# Fitting a minibinder to subunit F of a V-type ATP synthase

How do you hold on to a surface made largely of hydrocarbon and bare backbone? That is the problem at this site on V-type ATP synthase subunit F from Desulfurococcales. A helix rich in alanine, leucine and isoleucine lies among strands and loops, and a binder has to cover it without stranding polar groups away from water.

Our target is: MTAIKEEKVLVIGDPAICLIGAAAGSDFYIFRDNCEELLNYIRENIGIYGVYIVSRNVINKCKDISSELNKLDALIVIIDSPETLKKIKPKEYYEELMMKYVGMKINL

We start from this 66-residue, four-helix minibinder: SLRILAALFAFRIENGGDIDIDDFIEHVLELVEDNPEDRKKVIKQLKKFDEETGDGDAEEFIEELQ

Backbone model:
């Protein structure tokens, strides 16, 4: 294969974030404020996903999720609130992450 | 793919965290244009989303993709 390798992605967050994931053809997990349930889901699916996209509020609410995700051999991308992200350039942020972890330049 | 996800998340940020459904559908259609495998995968995940939420928020997406 001469094309870019596709990694399976899991999007974890509220329904609005998960809708974005679904519209991109990604797997998703709708967080319902149950940290133990999410932790069990992550543990049950170790090895399936190469990229996790997780909303900041999940990380803030569930301190063990950050620790568990850091144990995985996967790229972890944390999505900040829209208000926080207005202080940075979102396209440049995601492009830098892709370059750093996948070795790939993308045009958004 | 990751490129599609990055583009859709950037689109979300540019709209202040709210998504105009018609503009969002248009972007998805452009990203999966002429790729039946991508379209089928998106339809599958959107149907799963509607099943889990019970709200039918993705119903318009599914209709436009079919």
């Amino acid at each position: 294969m001469t094309a870019i390798k596709e990694e399976k992605v899991l999007v974890i967050g509220d329904p609005a974030i998960c809708l974005i994931g679904a519209a991109a053809g990604s797997d998703f997990y709708i967080f319902r404020d149950n940290c133990e349930e999410l932790l069990n889901y992550i543990r049950e699916n170790i090895g399936i996903y190469g990229v996790y996209i997780v909303s900041r509020n999940v990380i803030n609410k569930c301190k063990d999720i950050s620790s568990e995700l850091n144990k995985l051999d996967a790229l972890i991308v944390i999505i900040d609130s829209p208000e926080t992200l207005k202080k940075i350039k979102p396209k440049e942020y995601y492009e830098e992450l892709m370059m750093k972890y996948v070795g790939m330049k993308i045009n958004l | 793919s990751l490129r599609i996800l990055a583009a859709l998340f950037a689109f979300r940020i540019e709209n202040g965290g709210d998504i105009d459904i018609d503009d969002f559908i248009e972007h998805v259609l452009e990203l999966v244009e002429d790729n039946p495998e991508d379209r089928k995968k998106v339809i599958k995940q959107l149907k799963k989303f509607d099943e889990e939420t019970g709200d039918g928020d993705a119903e318009e997406f599914i209709e436009e993709l079919q």

Every structure and binding outcome here is a computed estimate, and none has been measured. A script picks the mutations, and we compare each design with the baseline, the strongest predicted binder up to that point.

## 1. I13→Y/K41→A/L65→I

Binder I13 rests on target L85 and P90, binder K41 lies against target G25, and binder L65 makes no lasting contact. These mutations leave predicted affinity about where it is, so the baseline stands.

The tyrosine hydrogen-bonds to the backbone of target L85 and K86, while the alanine only grazes target G25. A gain and a loss may be cancelling.

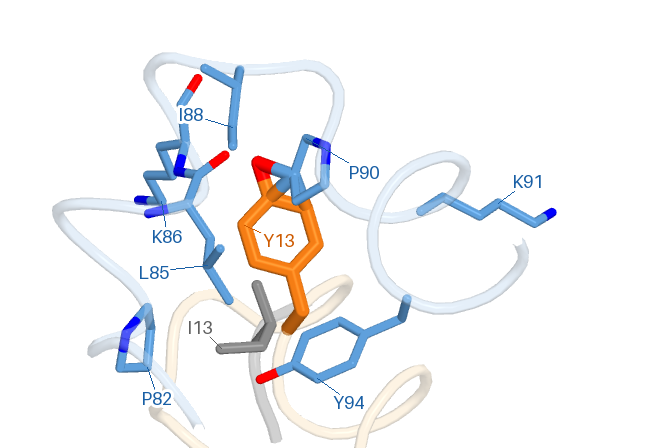
I13→Y near target L85, K86, P90 and Y94, with the old side chain gray, the new one orange and target residues blue. Here and below, any dashes link polar atoms that lie close in one sampled model; some don't hold up in repeat predictions, and the text doesn't count them.

## 2. L8→Y/F49→Q

Binder L8 covers target A23 and A24, and binder F49 spreads across target P15, C18, L19, F28 and I30. Relative to the baseline, predicted binding deteriorates sharply.

No reliable complex emerges. Glutamine is probably a poor substitute for an aromatic ring on so greasy a patch, though the tyrosine could also crowd the alanines.

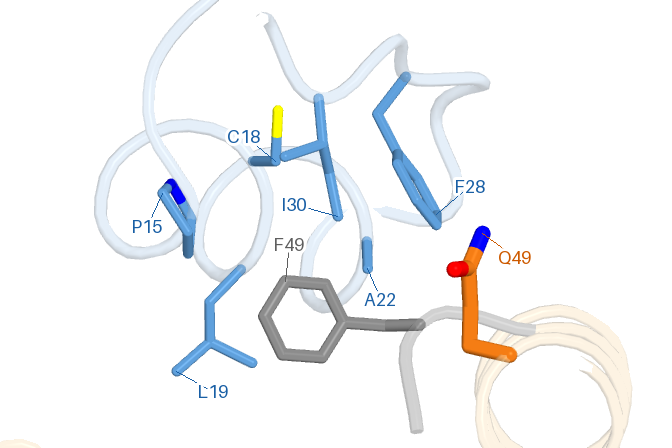
F49→Q overlaid on the earlier pose, among target P15, C18, L19, F28 and I30.

## 3. R12→Y/Q45→R

Binder R12 leans on target I20. Binder Q45 touches target A22, G25 and S26, hydrogen-bonding to the S26 backbone. Here, computed binding is essentially unaffected, and we keep the baseline.

The tyrosine adds target L85, and the arginine keeps the backbone bond while forming a salt bridge with target D27. Binder L2, however, lets go of target V51 and M98. Extra contacts need not add up to a net gain.

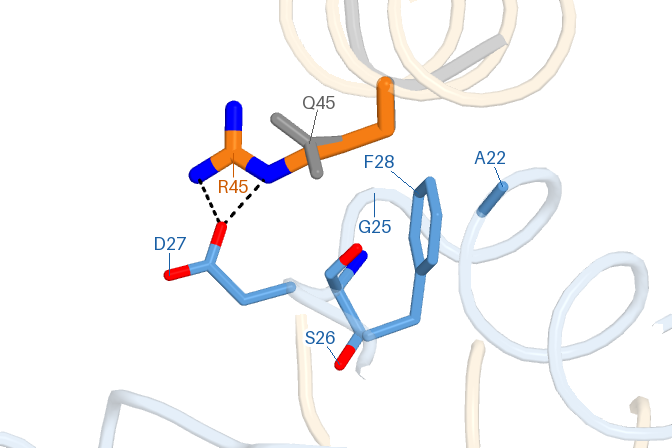
Q45→R beside target A22, G25, S26 and D27.

## 4. F9→M/E14→Q/Q45→N

Binder F9 nestles among target I17, I20, I53 and Y94. Binder E14 just brushes target K91, and binder Q45 holds the target S26 backbone. This combination greatly weakens predicted affinity.

We get no trustworthy arrangement to inspect. Replacing a rigid, well-surrounded ring with flexible methionine is a plausible cause, but the other mutations may contribute.

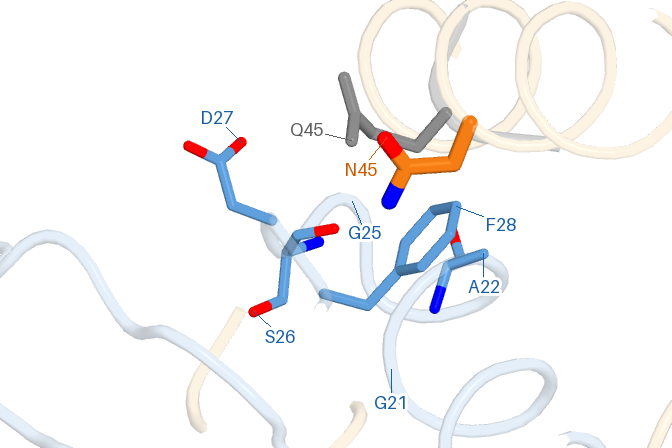
Q45→N superimposed on the earlier pose, near target A22, G25 and S26.

## 5. G17→I/Q45→D/L46→H

Binder G17, in a loop, skims target P82. Binder Q45 bonds to the target S26 backbone, and binder L46 covers target A22 and A23. Against the baseline, modelled binding falls steeply.

The binder's placement is uncertain, and each mutation is suspect. Isoleucine may strain the loop, aspartate brings negative charge near target D27, and histidine puts polar atoms against methyl groups.

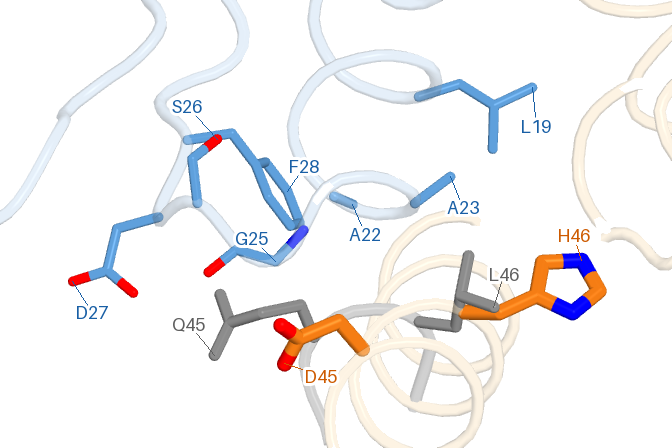
Q45→D/L46→H with target A22, A23, S26 and D27.

## 6. R3→Y/L46→A

Binder R3 hydrogen-bonds to the backbone of target N107, while binder L46 sits over target A22 and A23. Here, the pair diminishes predicted binding.

The tyrosine meets target I106 but loses the hydrogen bond, and the alanine scarcely reaches target A22. Either loss could matter. When the target offers only a small side chain, the binder presumably has to supply the bulk.

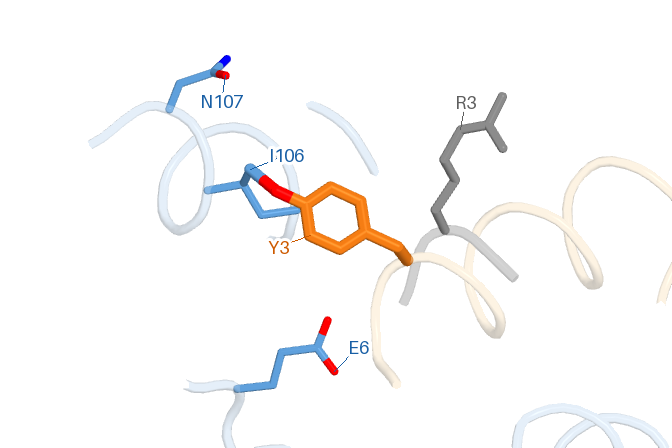
R3→Y near target I106 and N107.

## 7. L2→K/A6→Q

Binder L2 touches target V9, V51 and M98, and binder A6 touches target L108. Predicted affinity stays roughly as it is, and the baseline is retained.

Neither new side chain finds a steady partner. The binder repositions, with its L8 moving to target I53 and its I25 meeting target L19 and A23. These contacts may compensate for those lost.

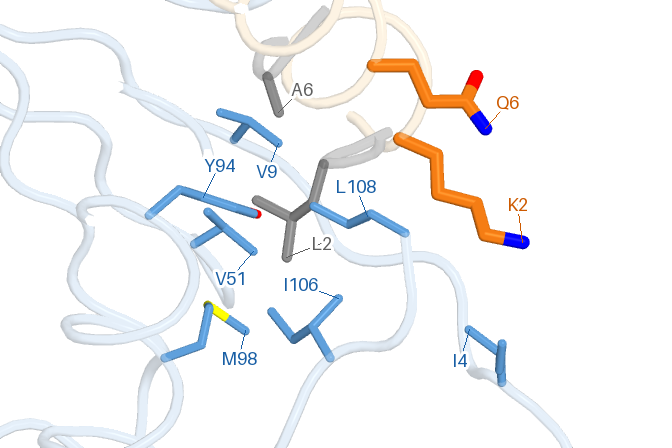
L2→K/A6→Q with target V9, V51, M98 and L108.

## 8. L8→M/F49→V

We return to binder L8, over target A23 and A24, and binder F49, on the patch between target P15 and F28. Compared with the baseline, computed binding deteriorates severely.

No dependable pose appears, although both replacements are nonpolar. Valine may be too small to span the patch. As in design 2, though, both positions change together, so we cannot divide the blame.

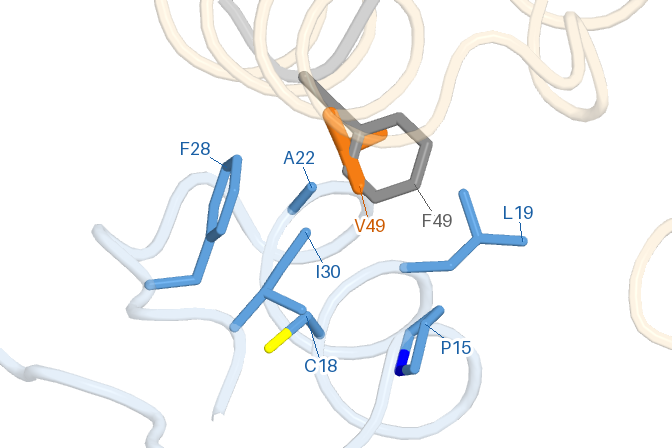
F49→V among target P15, C18, L19, F28 and I30.

## 9. R3→Y/Q45→N

Binder R3 and Q45 each bond to target backbone, at N107 and S26 respectively. With these mutations, predicted binding is diminished.

The tyrosine lies on target M104, without the arginine's hydrogen bond. The asparagine bonds to the backbone of target G25 and S26, but its shorter side chain no longer nestles against S26. Design 6 shares R3→Y, which casts suspicion on that mutation without isolating it.

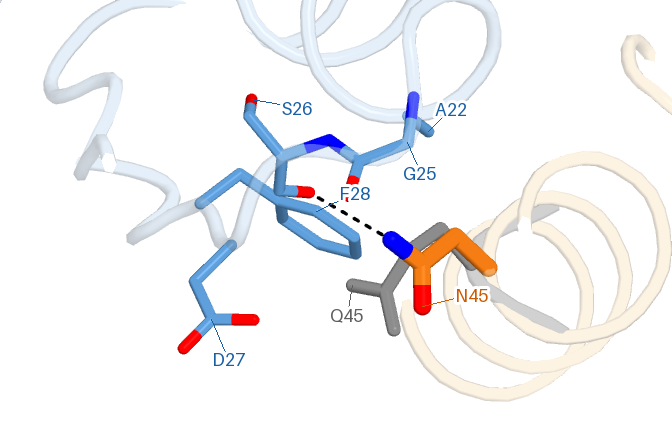
Q45→N beside target A22, G25 and S26.

## 10. R12→Y/T53→L

Binder R12 contacts target I20, and binder T53 hardly reaches target I30. Together these mutations improve predicted affinity, and both enter the baseline.

The tyrosine settles among target I17, I20, I79 and L85, and the leucine meets target P15. Both plausibly bury more nonpolar surface. R12→Y brought no net gain in design 3, so its benefit may depend on the mutations that accompany it.

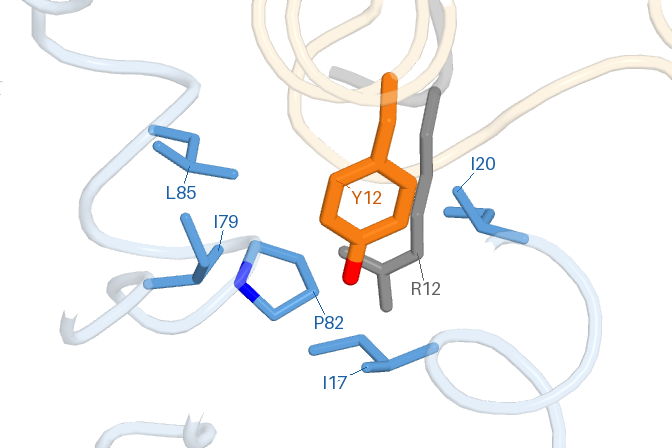
R12→Y among target I17, I20, I79 and L85.

## 11. I13→D/F61→Y

In the new baseline, binder I13 fits against target L85, P90, Y93 and Y94, while binder F61 has no consistent partner. Relative to that baseline, predicted binding worsens.

The binder moves, the aspartate holds on to nothing, and the tyrosine meets target D14 and P15. Binder Y12 also leaves target I20. A charge probably suits this hydrophobic cluster poorly, since burying it means stripping away water.

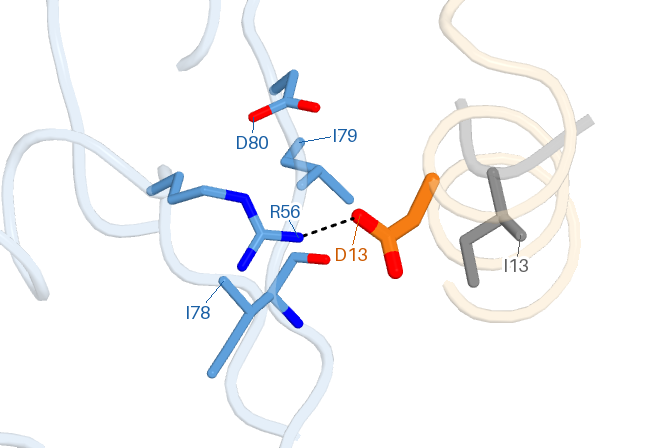
I13→D with the old binder overlaid on the new pose, near target R56, I78, I79 and D80.

## 12. F24→L/K41→R

Binder F24 lies on target I20 and A23, and binder K41 now only grazes target G25. Here, modelled binding is enhanced, and we carry both mutations forward.

The leucine covers target L19 and I20, and the arginine hydrogen-bonds to the target G25 backbone. Glycine leaves its backbone accessible, which suits a long hydrogen-bond donor. Better packing, the new bond, or both could explain the gain.

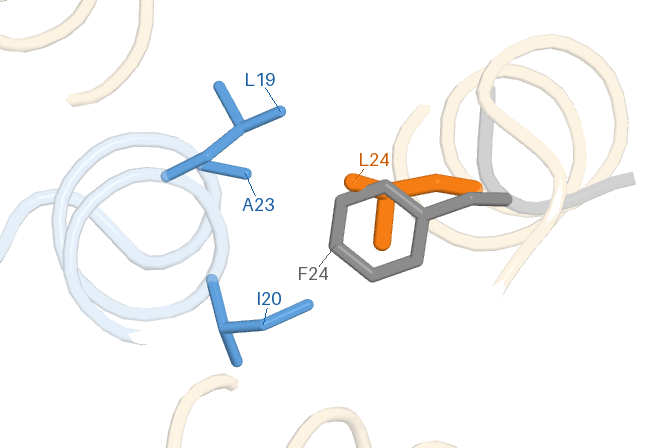
F24→L against target L19, I20 and A23.

## 13. L2→M/I13→E/L24→F

Binder L2 is just within reach of target V9. Binder I13 contacts target L85, P90 and Y93, and binder L24 covers target L19 and I20. These mutations weaken predicted affinity.

The methionine touches target V9 and V51, and the phenylalanine trades target L19 for A23. The glutamate stays in the cluster and hydrogen-bonds to target Y94, but binder Y12 loses target L85. Charge at position 13 may again be costly, though the reversal at 24 is another candidate.

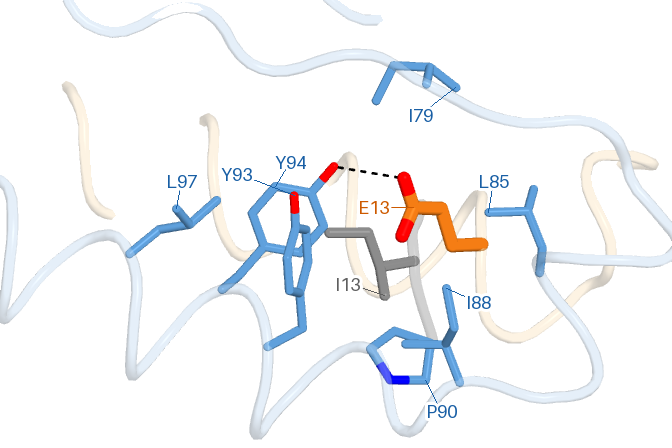
I13→E among target L85, P90, Y93 and Y94.

## 14. L24→F/L53→Y

Binder L24 rests on target L19 and I20, and binder L53 on target P15 and I30. Set against the baseline, computed binding deteriorates.

The tyrosine keeps the leucine's partners. The phenylalanine again gives up target L19, and binder F49 again loses target A22. That repetition suggests leucine fits position 24 better.

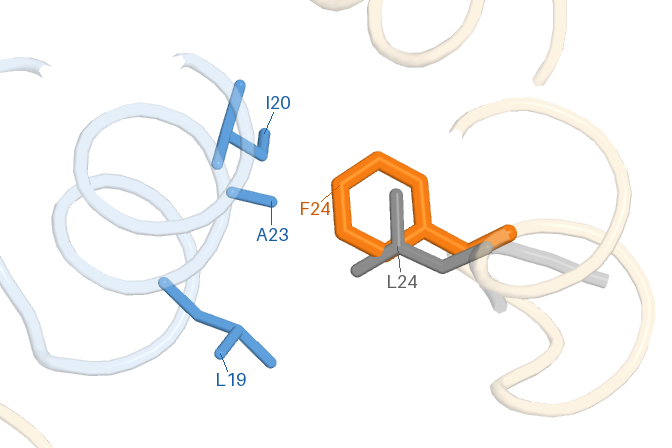
L24→F beside target L19, I20 and A23.

## 15. A6→Y/L24→V

The backbone of binder A6 hydrogen-bonds to target Y94, and binder L24 spans target L19 and I20. Here, the pair reduces predicted binding.

The tyrosine bonds to target Y94 and contacts M98 and L108 as well. The valine, however, merely brushes target A23, and binder F49 once more loses target A22. Valine may be too short where phenylalanine seems too bulky, although we cannot exclude a cost from the tyrosine.

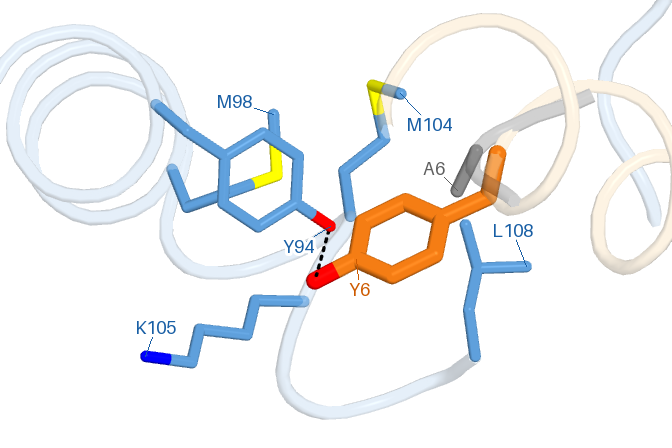
A6→Y near target Y94, M98 and L108.

## 16. I19→L/V42→I

Binder I19 lightly touches target I20, and binder V42 sits on target A23 and A24. These mutations leave predicted affinity much the same, and neither is kept.

The isoleucine retains both alanines. The leucine reaches target A16 and I20, while binder L24 loses I20. These conservative swaps seem mainly to redistribute the packing.

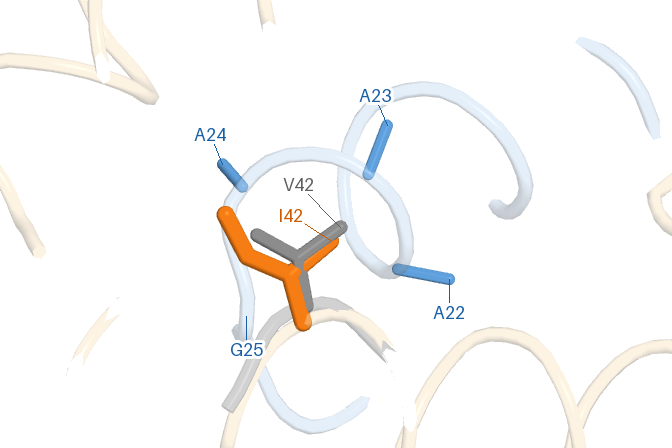
V42→I over target A23 and A24.

## 17. I4→L/L5→E/L53→Y

Binder I4 contacts target A24, binder L5 contacts target V9, A24 and I53, and binder L53 lies on target P15 and I30. Relative to the baseline, predicted binding improves, and all three mutations are adopted.

Positions 4 and 53 keep their partners. The glutamate still touches target V9 and hydrogen-bonds to target S26, while binder F9 gains target G21. A polar partner may make the charge affordable here, but no mutation is tested alone. Notice that L53→Y also appeared in the weaker design 14, which adds to our suspicion of F24 there.

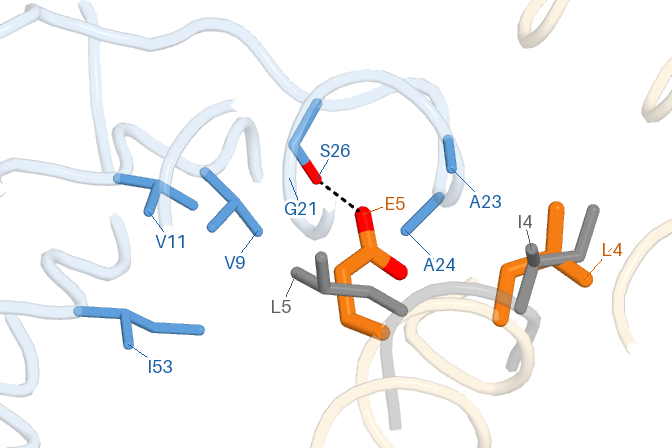
L5→E/I4→L with target V9, A24, S26 and I53.

## 18. D18→V/V42→T/Q45→N

Binder D18 skims target K86, and binder V42 covers target A23 and A24. Binder Q45 lies along target A22, G25 and S26, bonding to the S26 backbone and to D27. Here, computed binding is diminished, so the baseline stays.

The valine finds no lasting partner. The threonine bonds to the target A23 backbone but loses A24, and the asparagine bonds to the target G25 and S26 backbone but loses D27. The new bonds apparently do not repay the lost coverage and reach.

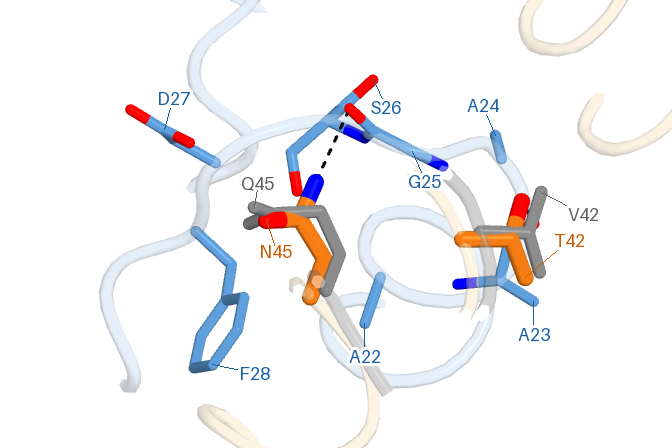
Q45→N/V42→T with target A23, A24, G25, S26 and D27.

## What this target asks of a binder

The best design overall is design 17: SLRLEAALFAFYIENGGDIDIDDLIEHVLELVEDNPEDRKRVIKQLKKFDEEYGDGDAEEFIEELQ

It carries I4→L/L5→E/R12→Y/F24→L/K41→R/T53→Y. It is predicted to bind far better than the starting design, with a confidently modelled interface.

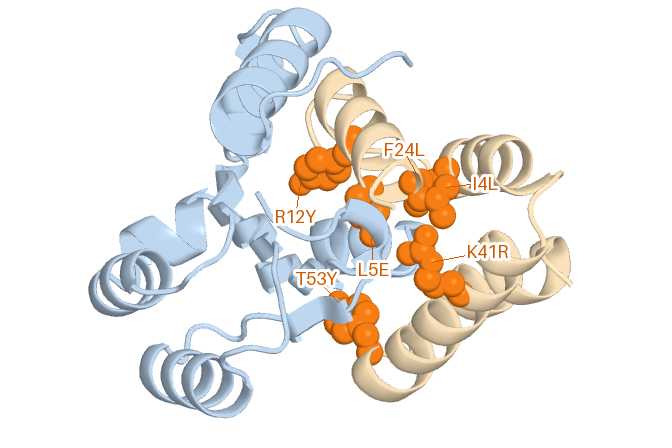
The whole final complex, with the target pale blue, the binder pale orange and side chains that differ from the start as orange spheres.

The predictions favor aromatic rings on the broad hydrophobic patches: binder F9 by target I17, I20 and I53, binder Y12 by target I17, I20 and L85, and binder F49 across target P15, C18, L19, F28 and I30. Beside F49, binder position 53 accepts leucine or tyrosine.

They favor aliphatic side chains along the target helix, with binder L8, V42 and L46 over its alanines and binder L24 on target L19 and I20. Binder position 13 appears to need a sizeable, uncharged residue against target L85 and P90. Around the target's G25 to D27 loop, they favor long polar side chains, namely binder E5, R41 and Q45.

Since the mutations come in groups, these preferences are inferences. With that caution, the predictions argue against removing the rings at binder positions 9 and 49, placing acids at 13, shortening 45, putting small or polar residues at 46, and swapping the leucine at 24 for something bulkier or shorter.